Changing an antibody against a Maribacter DUF7668 protein

The target is a DUF7668 domain-containing protein from Maribacter, possibly just one domain of it. The site spans several strands and adjoining loops, where many acidic side chains surround aromatic and aliphatic ones.

Target sequence: MIDNDMHQLAYNLNNELLDYINHRNLNKLNSNYGITSAMFEEIEEVINDVGVDLKKVGLKIKGGKLLDIWEFDELNGYGVEVDLITINGERTDLTLITELDKVGEGYKLEYRQLGVM

Starting antibody Fv: VH: DVQLQESGPSLVKPSQTLSLTCSVTGDSVSSNSWSWIRKFPGNRLEYMGYVFVSGSTNYNPSLKSRISITRDTSKNQYYLDLNSVTTEDTATYYCANLFLNYWGQGTLVTVSA VL: DIVLTQSPATLSVTPGNSVSLSCRASQSVGDKLHWYQQKSHESPRLLIKYAKTLVSGIPSRFSGSGSGTDFTLSINSVETEDFGMYFCQQRDSPNRTFGGGTKLEIK

Structure prediction before any mutation:
């Protein structure tokens, strides 16, 4: 069972990551999430392939129960699956997959993949 | 295009370990998350677990004590090991991606004495 | 674990008629309910995602409805290629689960 603080942390950090993606903040993507310009180009290709043009509309977390966080069985950390919609509310096929890894007394969000269902 | 292919023995004796390989082509095994699913006689499907892109795993609670999902990025493969099998583990085993929109062809494994 | 109960277990239909298949969840899964078709000797194929969204390439005679605990897969004017097994699957808990399936067969 994931407590409210962990769920809120995951939500806030995935929103921050999405904000950097939406605004093409390559400096922050790299410094905060280790996302190089080459990795971001791949992310954009996945988004474009599902028919979303980031230049016209951004992505946001689909509300309610669509942010899923699970503690891993064999590692000390959490997997996070984040279903995405467009800022104007249109459904996408995209799921952002991230992890919360323990670092000292806190957690760091790591980008893992952008999946398509 | 991503393609998944199961391989391994078709017959395993009770108490042994069932070991299967999923060979991935058209994508890197280290770039995605991957699942194992099985279908029992009588057409019941059971999600067995997955390995995340990071290598972390999550398993069906009914199998946690005897399942292991691992991968080998140099061979572009991932694996299922199921320990201490019984005849109730007879099933068709599928590899698939995390979202279950790409599936292998399936491989029937019979557990019998 | 979330239990998905599909009914009926078997549904016999004459091609050209329409059918509805039921999936009921033991607790709410929101819209994280997906429908798969599996024909003999084939792997499962995703038909409907997120309860209502038709997957690209799937014929428009398939549709999905429902949310929370009660879900329906509808097939308008069943064709001979539609016979086989249909499974619902949920993704709203740590342990993903499938329903027991509905066999669609020719009457």
């Amino acid at each position: 069972m994931i407590d409210n603080d962990m769920h809120q942390l995951a939500y806030n950090l995935n929103n921050e990551l999405l904000d950097y993606i939406n605004h093409r903040n390559l400096n922050k993507l790299n410094s905060n999430y280790g996302i190089t310009s080459a990795m971001f180009e791949e992310i954009e290709e996945v988004i474009n392939d599902v028919g979303v043009d980031l230049k016209k509309v951004g992505l946001k977390i689909k509300g309610g129960k669509l942010l899923d966080i699970w503690e891993f069985d064999e590692l000390n950390g959490y997997g996070v699956e984040v279903d995405l919609i467009t800022i104007n509310g249109e459904r996408t096929d995209l799921t952002l997959i991230t992890e919360l890894d323990k670092v000292g007394e806190g957690y760091k969000l790591e980008y893992r993949q952008l999946g398509v269902m | 295009d991503v393609q998944l292919q199961e391989s391994g023995p078709s017959l395993v004796k009770p108490s042994q370990t069932l070991s299967l390989t999923c060979s991935v082509t058209g994508d890197s095994v280290s770039s995605n998350s991957w699942s194992w699913i099985r279908k029992f006689p009588g057409n019941r499907l059971e999600y067995m677990g997955y390995v995340f892109v990071s290598g972390s795993t999550n398993y069906n609670p009914s199998l946690k004590s005897r399942i292991s999902i691992t991968r080998d990025t140099s061979k572009n493969q991932y694996y299922l090991d199921l320990n201490s099998v019984t005849t109730e583990d007879t099933a068709t085993y599928y590899c698939a991606n995390l979202f279950l929109n790409y599936w292998g062809q399936g491989t029937l494994v019979t557990v019998s004495a | 674990d979330i239990v998905l109960t599909q009914s009926p277990a078997t549904l016999s239909v004459t091609p050209g008629n329409s059918v509805s298949l039921s999936c009921r969840a033991s607790q709410s899964v929101g819209d994280k309910l997906h429908w798969y078709q599996q024909k003999s000797h084939e792997s499962p194929r995703l038909l409907i995602k997120y309860a209502k969204t038709l997957v690209s390439g799937i014929p428009s005679r398939f549709s999905g409805s429902g949310s929370g605990t009660d879900f329906t897969l509808s097939i308008n004017s069943v064709e001979t290629e539609d016979f086989g097994m249909y499974f619902c699957q949920q993704r709203d808990s740590p342990n993903r689960t499938f329903g027991g399936g509905t066999k669609l067969e020719i009457k």

All structures here are models, and every effect on binding is computed from them rather than measured. Numbering runs sequentially along each chain. Antibody residues are marked heavy-chain or light-chain, and unmarked residues belong to the target. Each round is compared with the template, the best design so far.

Round 1 makes heavy-chain S31D in CDR-H1, where the serine only grazes Q113. Predicted affinity is essentially unchanged. The aspartate is just as peripheral, so its charge probably finds little to act on.

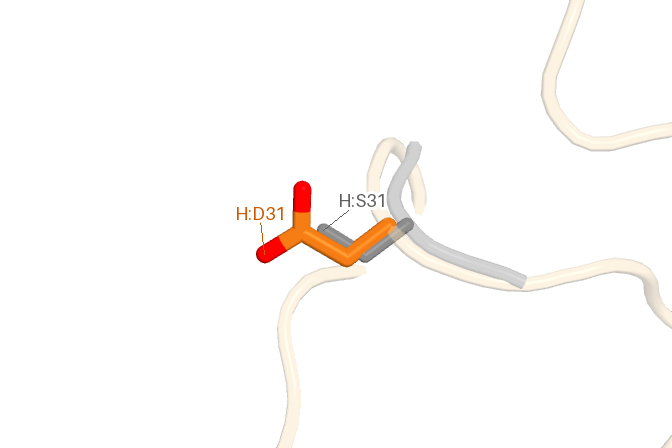
Heavy-chain S31D, with no target residue near enough to draw; close-ups show old side chains in gray, new ones in orange and target residues in blue. Throughout, dashed lines are the polar contacts of just the one model drawn; the text counts only contacts that most of the models share.

Round 2 tries light-chain D31E, lengthening a CDR-L1 side chain that forms a salt bridge with K62. The variant is predicted to bind about as tightly as the template. Glutamate bridges both K62 and R91, but heavy-chain S33 loses a hydrogen bond to Q113, which may offset the gain.

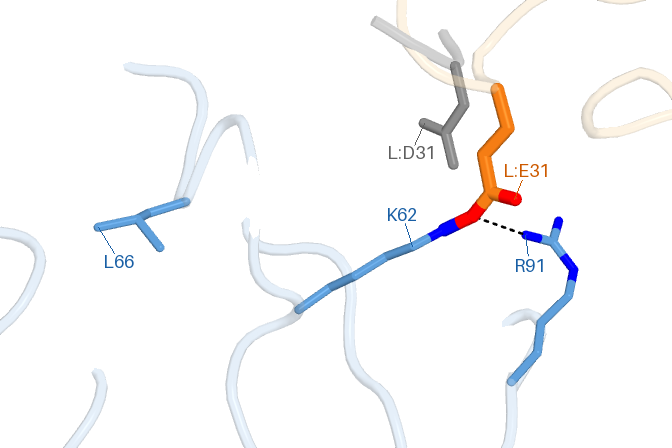
Light-chain D31E with target K62, L66 and R91.

Round 3 combines heavy-chain N58H + light-chain S93F + light-chain P94G. The asparagine lies loosely by W70, E71 and D73, the serine has no lasting contact, and the proline rests on W70. Predicted affinity increases, and this becomes the template. The histidine meets W70 and hydrogen-bonds to D73, while both new CDR-L3 residues bond to D68 through their backbones. Removing proline frees a backbone NH, which may help, but no single change can take the credit.

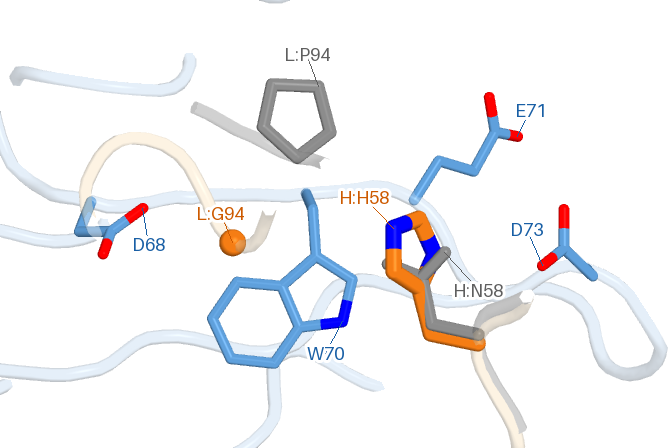
Heavy-chain N58H and light-chain P94G with target D68, W70, E71 and D73.

Round 4 tests heavy-chain Y59K + light-chain D92Y + light-chain G94R. The tyrosine contacts D73 and E74, the aspartate sits near the like-charged D68, and the glycine backbone bonds to D68. The set is predicted to destabilize the complex. The lysine keeps D73 but loses E74, the new tyrosine hardly reaches the target, and the arginine lies against W70. Both CDR-L3 backbone bonds to D68 disappear, perhaps outweighing any relief of charge repulsion.

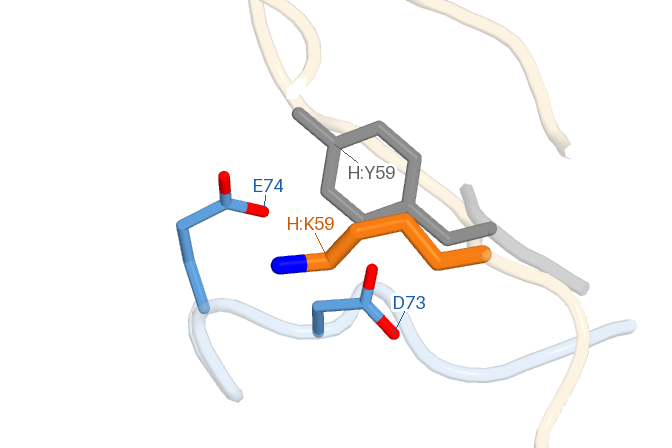
Heavy-chain Y59K with target D73 and E74.

Round 5 makes heavy-chain S56R in CDR-H2, where the serine touches only F72. This design is predicted to bind more tightly and takes over as the template. Arginine retains F72, reaches E74, hydrogen-bonds to the side chain and backbone of N76, and forms salt bridges with E99 and D101. Reaching these polar and acidic partners likely more than pays for approaching the positive R112.

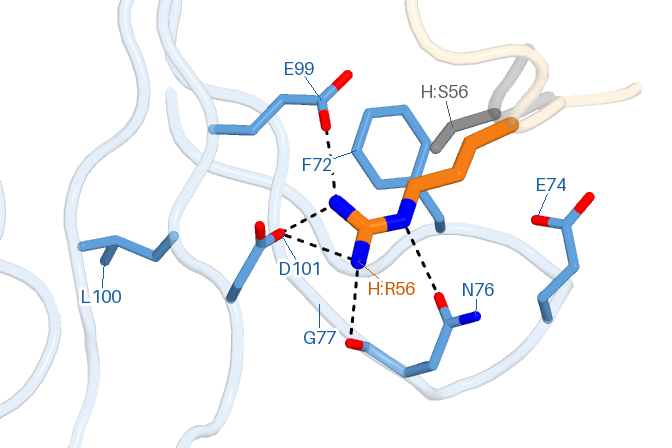
Heavy-chain S56R with target F72, E74, N76, G77, E99, L100 and D101.

Round 6 pairs heavy-chain T57Y + light-chain Y50L. The threonine hydrogen-bonds to the D73 backbone and to E74, and the tyrosine leans on M117. Predicted affinity decreases sharply. The new tyrosine preserves most of the threonine's bonding, but the leucine contacts K62 and D83 instead of M117, and light-chain R91 loses its salt bridge with D83. A nonpolar side chain among charges may be costly, though neither change is tested alone.

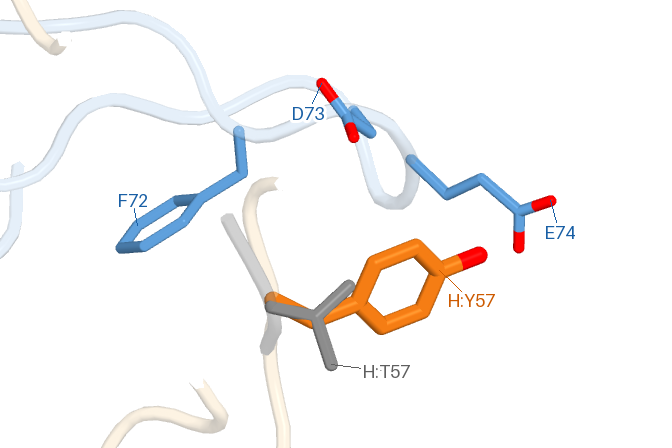
Heavy-chain T57Y with target F72, D73 and E74.

Round 7 introduces light-chain G94H, at a glycine that only brushes W70 in the current model. The change is predicted to destabilize the complex. Histidine lies against W70 and makes a backbone bond to D68, while heavy-chain R56 slips off E74. These contacts do not readily explain the decline; the loop may favor glycine's flexibility.

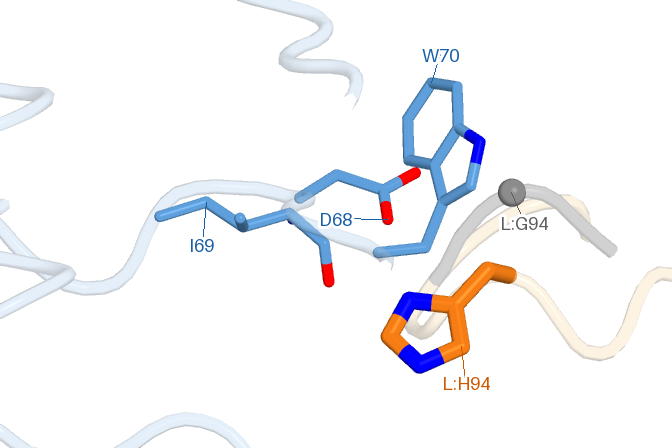
Light-chain G94H with target D68, I69 and W70.

Round 8 brings heavy-chain S54A + heavy-chain R56K + light-chain D31A. The serine hydrogen-bonds to E99, the arginine spans F72, E74, N76, E99 and D101, and the aspartate pairs with K62. The variant is predicted to bind more weakly. Lysine keeps both salt bridges but drops the hydrogen bonds to N76. Heavy-chain A54 touches R112 in place of bonding to E99, and light-chain A31 loses K62. The combined loss of polar contacts is a plausible cause.

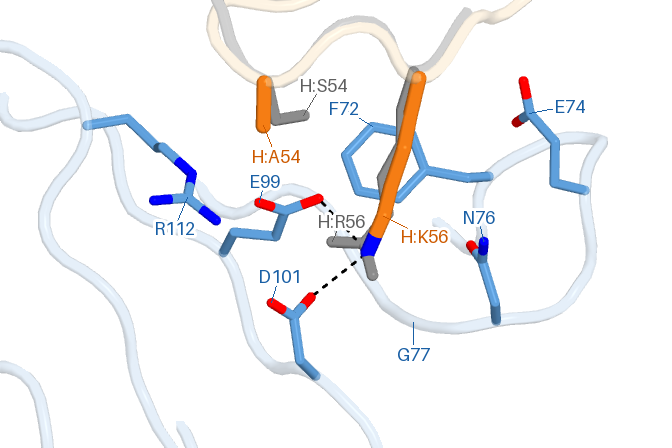
Heavy-chain R56K and S54A with target F72, E74, N76, G77, E99, D101 and R112.

Round 9 tries heavy-chain S54A + light-chain K49I. The serine bonds to E99, while the framework lysine pairs with D93, lies along M117 and hydrogen-bonds to its backbone. A large decrease in predicted affinity follows. Alanine again trades E99 for R112, and isoleucine keeps only the nonpolar contact with M117. M117 ends the sequence, and both a chain terminus and D93 would suit a positive partner, so losing the lysine may account for much of the drop.

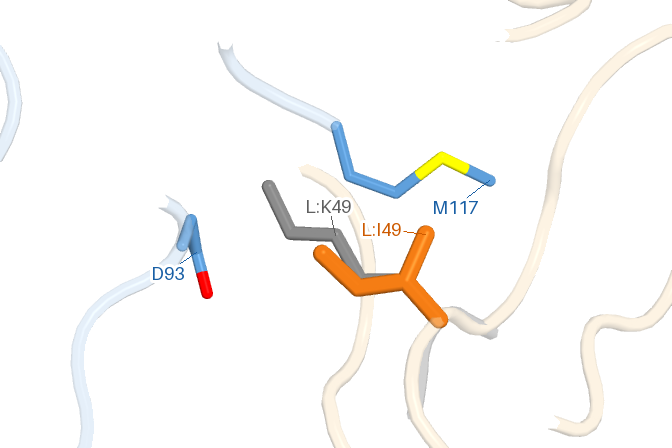
Light-chain K49I with target D93 and M117.

Round 10 makes heavy-chain R56P + heavy-chain F99G. The arginine holds its network around N76, E99 and D101, and the CDR-H3 phenylalanine covers T95, I97 and G115. This pair is predicted to bind far more weakly. Proline retains only F72, and glycine scarcely reaches M117. Heavy-chain N101 also loses the V116 backbone, and light-chain H34 and L46 lose M117, suggesting that two parts of the interface loosen together.

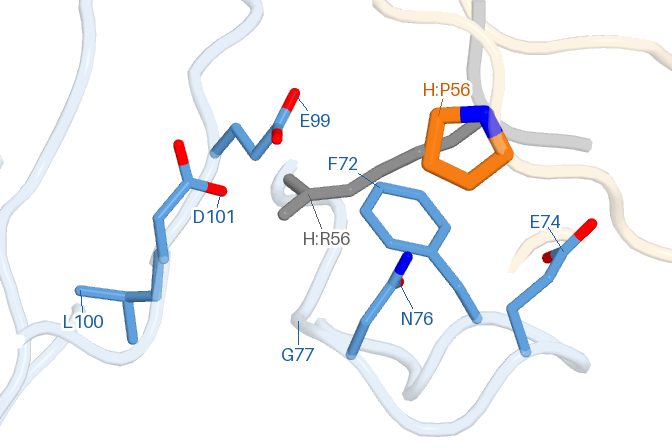
Heavy-chain R56P with target F72, E74, N76, G77, E99, L100 and D101.

Round 11 tests heavy-chain R56N + heavy-chain Y59H, replacing the same arginine and a tyrosine whose backbone bonds to D73. Predicted affinity holds about level. Asparagine stays on F72 and hydrogen-bonds to N76 and E99. Histidine adds a hydrogen bond to D73, as heavy-chain K64 loses its salt bridge there. In this pairing, neutral hydrogen bonds seem able to stand in for charged ones.

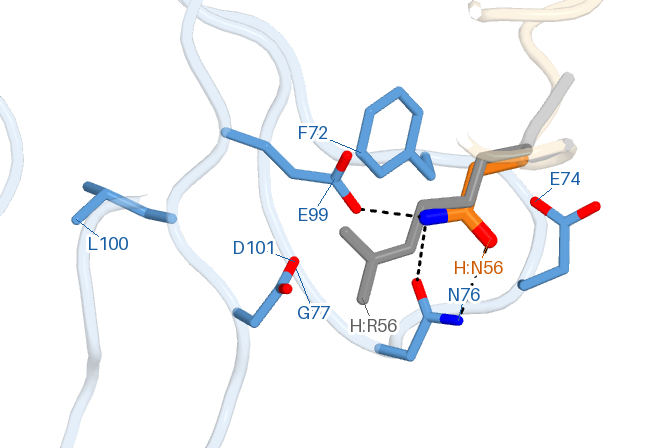
Heavy-chain R56N with target F72, E74, N76, G77, E99, L100 and D101.

Round 12 combines heavy-chain T57N + heavy-chain F99H. The threonine bonds to D73 and E74, and the phenylalanine sits over T95, I97 and G115. Together the changes are predicted to destabilize the complex. Asparagine keeps the D73 backbone pairing but loses E74. Histidine contacts T95 and M117 and bonds to E81, leaving I97 and G115. A polar ring may be a poorer cover for this largely nonpolar patch.

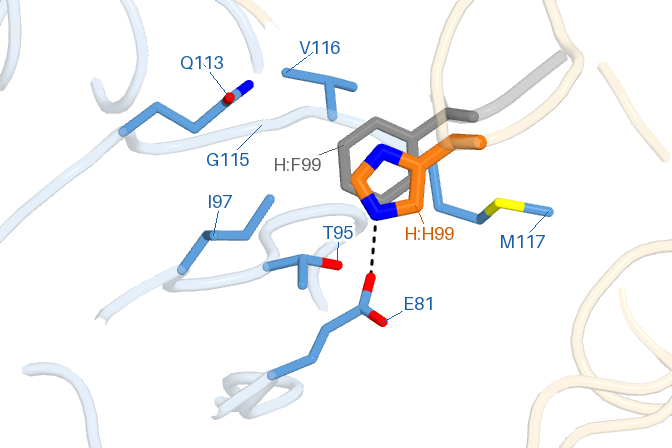
Heavy-chain F99H with target E81, T95, I97, Q113, G115, V116 and M117.

Round 13 makes heavy-chain G55R + heavy-chain F99T + light-chain R91P. The glycine skirts E74, the phenylalanine occupies the I97 patch, and the arginine bridges E81 and D83. Predicted affinity decreases. The new arginine finds no steady partner, threonine exchanges the packing for a bond to the V116 backbone, and proline forms no salt bridge. Light-chain K32 takes over E81 from light-chain R96, which probably cannot make up for the lost packing and charge pairs.

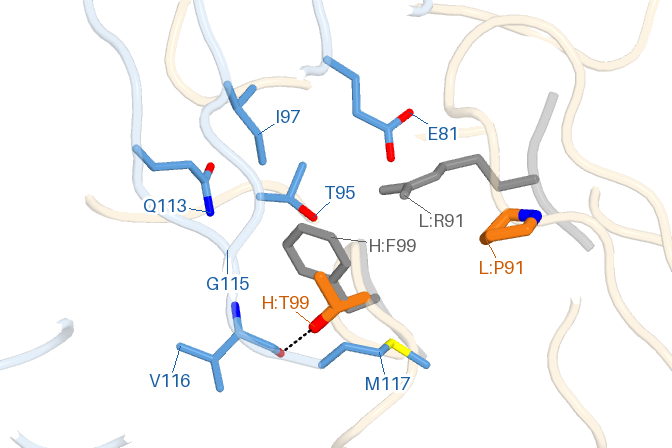
Heavy-chain F99T and light-chain R91P with target E81, T95, I97, Q113, G115, V116 and M117.

Round 14 tries heavy-chain N32G, removing a CDR-H1 side chain from a residue that hydrogen-bonds to Q113. The change is predicted to leave the complex about as stable. Glycine makes only glancing contact, so that bond appears to contribute little.

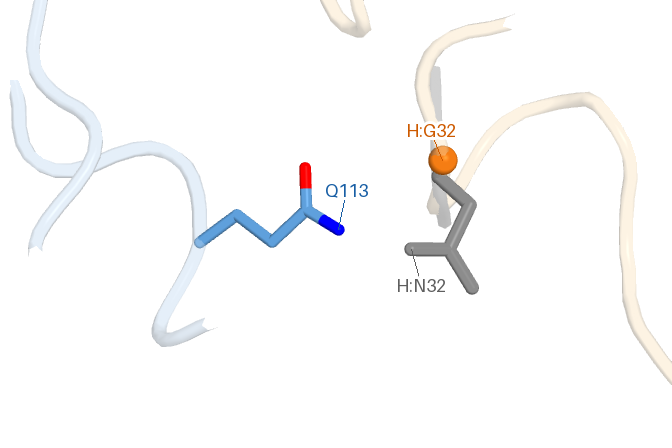
Heavy-chain N32G with target Q113.

Round 15 pairs heavy-chain V53I + heavy-chain H58K, whose old side chains rest on R112 and W70 respectively. The design is predicted to bind more tightly and becomes the template. Isoleucine stays on R112, while lysine lies along W70 and adds a hydrogen bond to the E71 backbone. Lysine's hydrocarbon stem and charged tip plausibly suit an aromatic ring in acidic surroundings, although the larger isoleucine may also contribute.

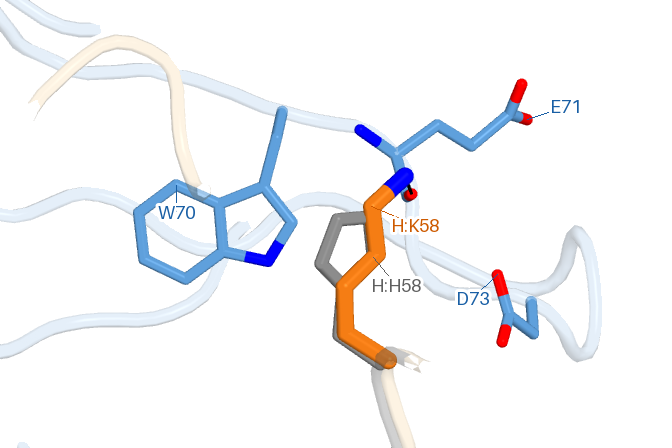
Heavy-chain H58K with target W70, E71 and D73.

Round 16 makes light-chain R91K, where the CDR-L3 arginine pairs with E81 and D83. There is no clear shift in predicted affinity. Lysine bridges D68 and E81, and light-chain Y50 picks up a hydrogen bond to D83. This acidic cluster seems to accept either positive side chain.

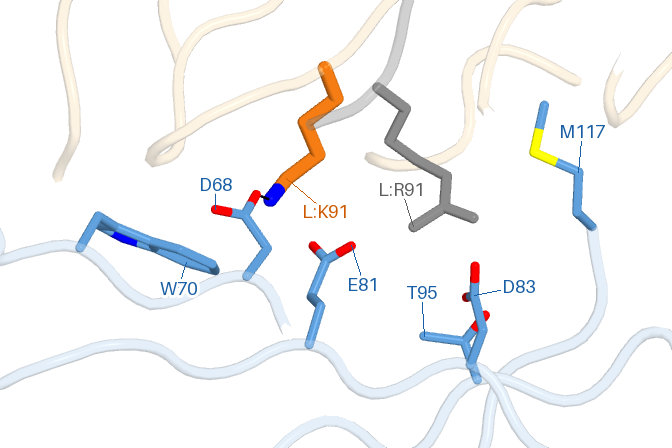
Light-chain R91K with target D68, W70, E81, D83, T95 and M117.

The best design overall comes from round 15 and is predicted to bind far more tightly than the start. It carries heavy-chain V53I + S56R + N58K and light-chain S93F + P94G.

Final sequences: VH: DVQLQESGPSLVKPSQTLSLTCSVTGDSVSSNSWSWIRKFPGNRLEYMGYVFISGRTKYNPSLKSRISITRDTSKNQYYLDLNSVTTEDTATYYCANLFLNYWGQGTLVTVSA VL: DIVLTQSPATLSVTPGNSVSLSCRASQSVGDKLHWYQQKSHESPRLLIKYAKTLVSGIPSRFSGSGSGTDFTLSINSVETEDFGMYFCQQRDFGNRTFGGGTKLEIK

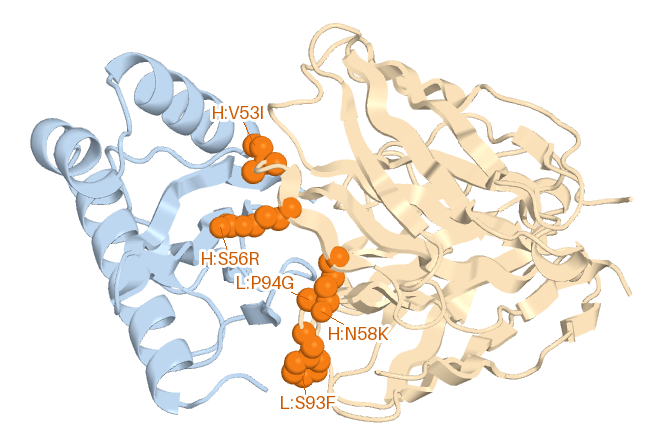
The final complex, with the target pale blue, the antibody pale orange and side chains that differ from the start as orange spheres.

The predictions favor a binder that covers this target's nonpolar patches and meets the surrounding acids with positive charges and hydrogen-bond donors. CDR-H2 carries much of the interface. Heavy-chain F52 supplies an aromatic ring against W70, F72 and I97, and heavy-chain S54 and T57 offer small polar groups to E99 and E74. Heavy-chain position 56 favors a side chain that can bond to N76 and E99, with arginine the one isolated gain. Heavy-chain K58, alongside I53, suits W70 and the E71 backbone.

Elsewhere, the models favor phenylalanine at heavy-chain 99 over the I97 patch, lysine at light-chain 49 for D93 and M117, and tyrosine at light-chain 50 against M117. They also favor a positive residue at light-chain 91 near E81, and glycine at light-chain 94, where the backbone approaches D68. Heavy-chain 31 and 32 appear tolerant of the changes tried.

The predictions argue against bulk at light-chain 94, a small or polar residue at heavy-chain 99, and nonpolar replacements for side chains that bond to the target's acids. Most of these cautions rest on combined changes, so the cost of each one alone remains uncertain.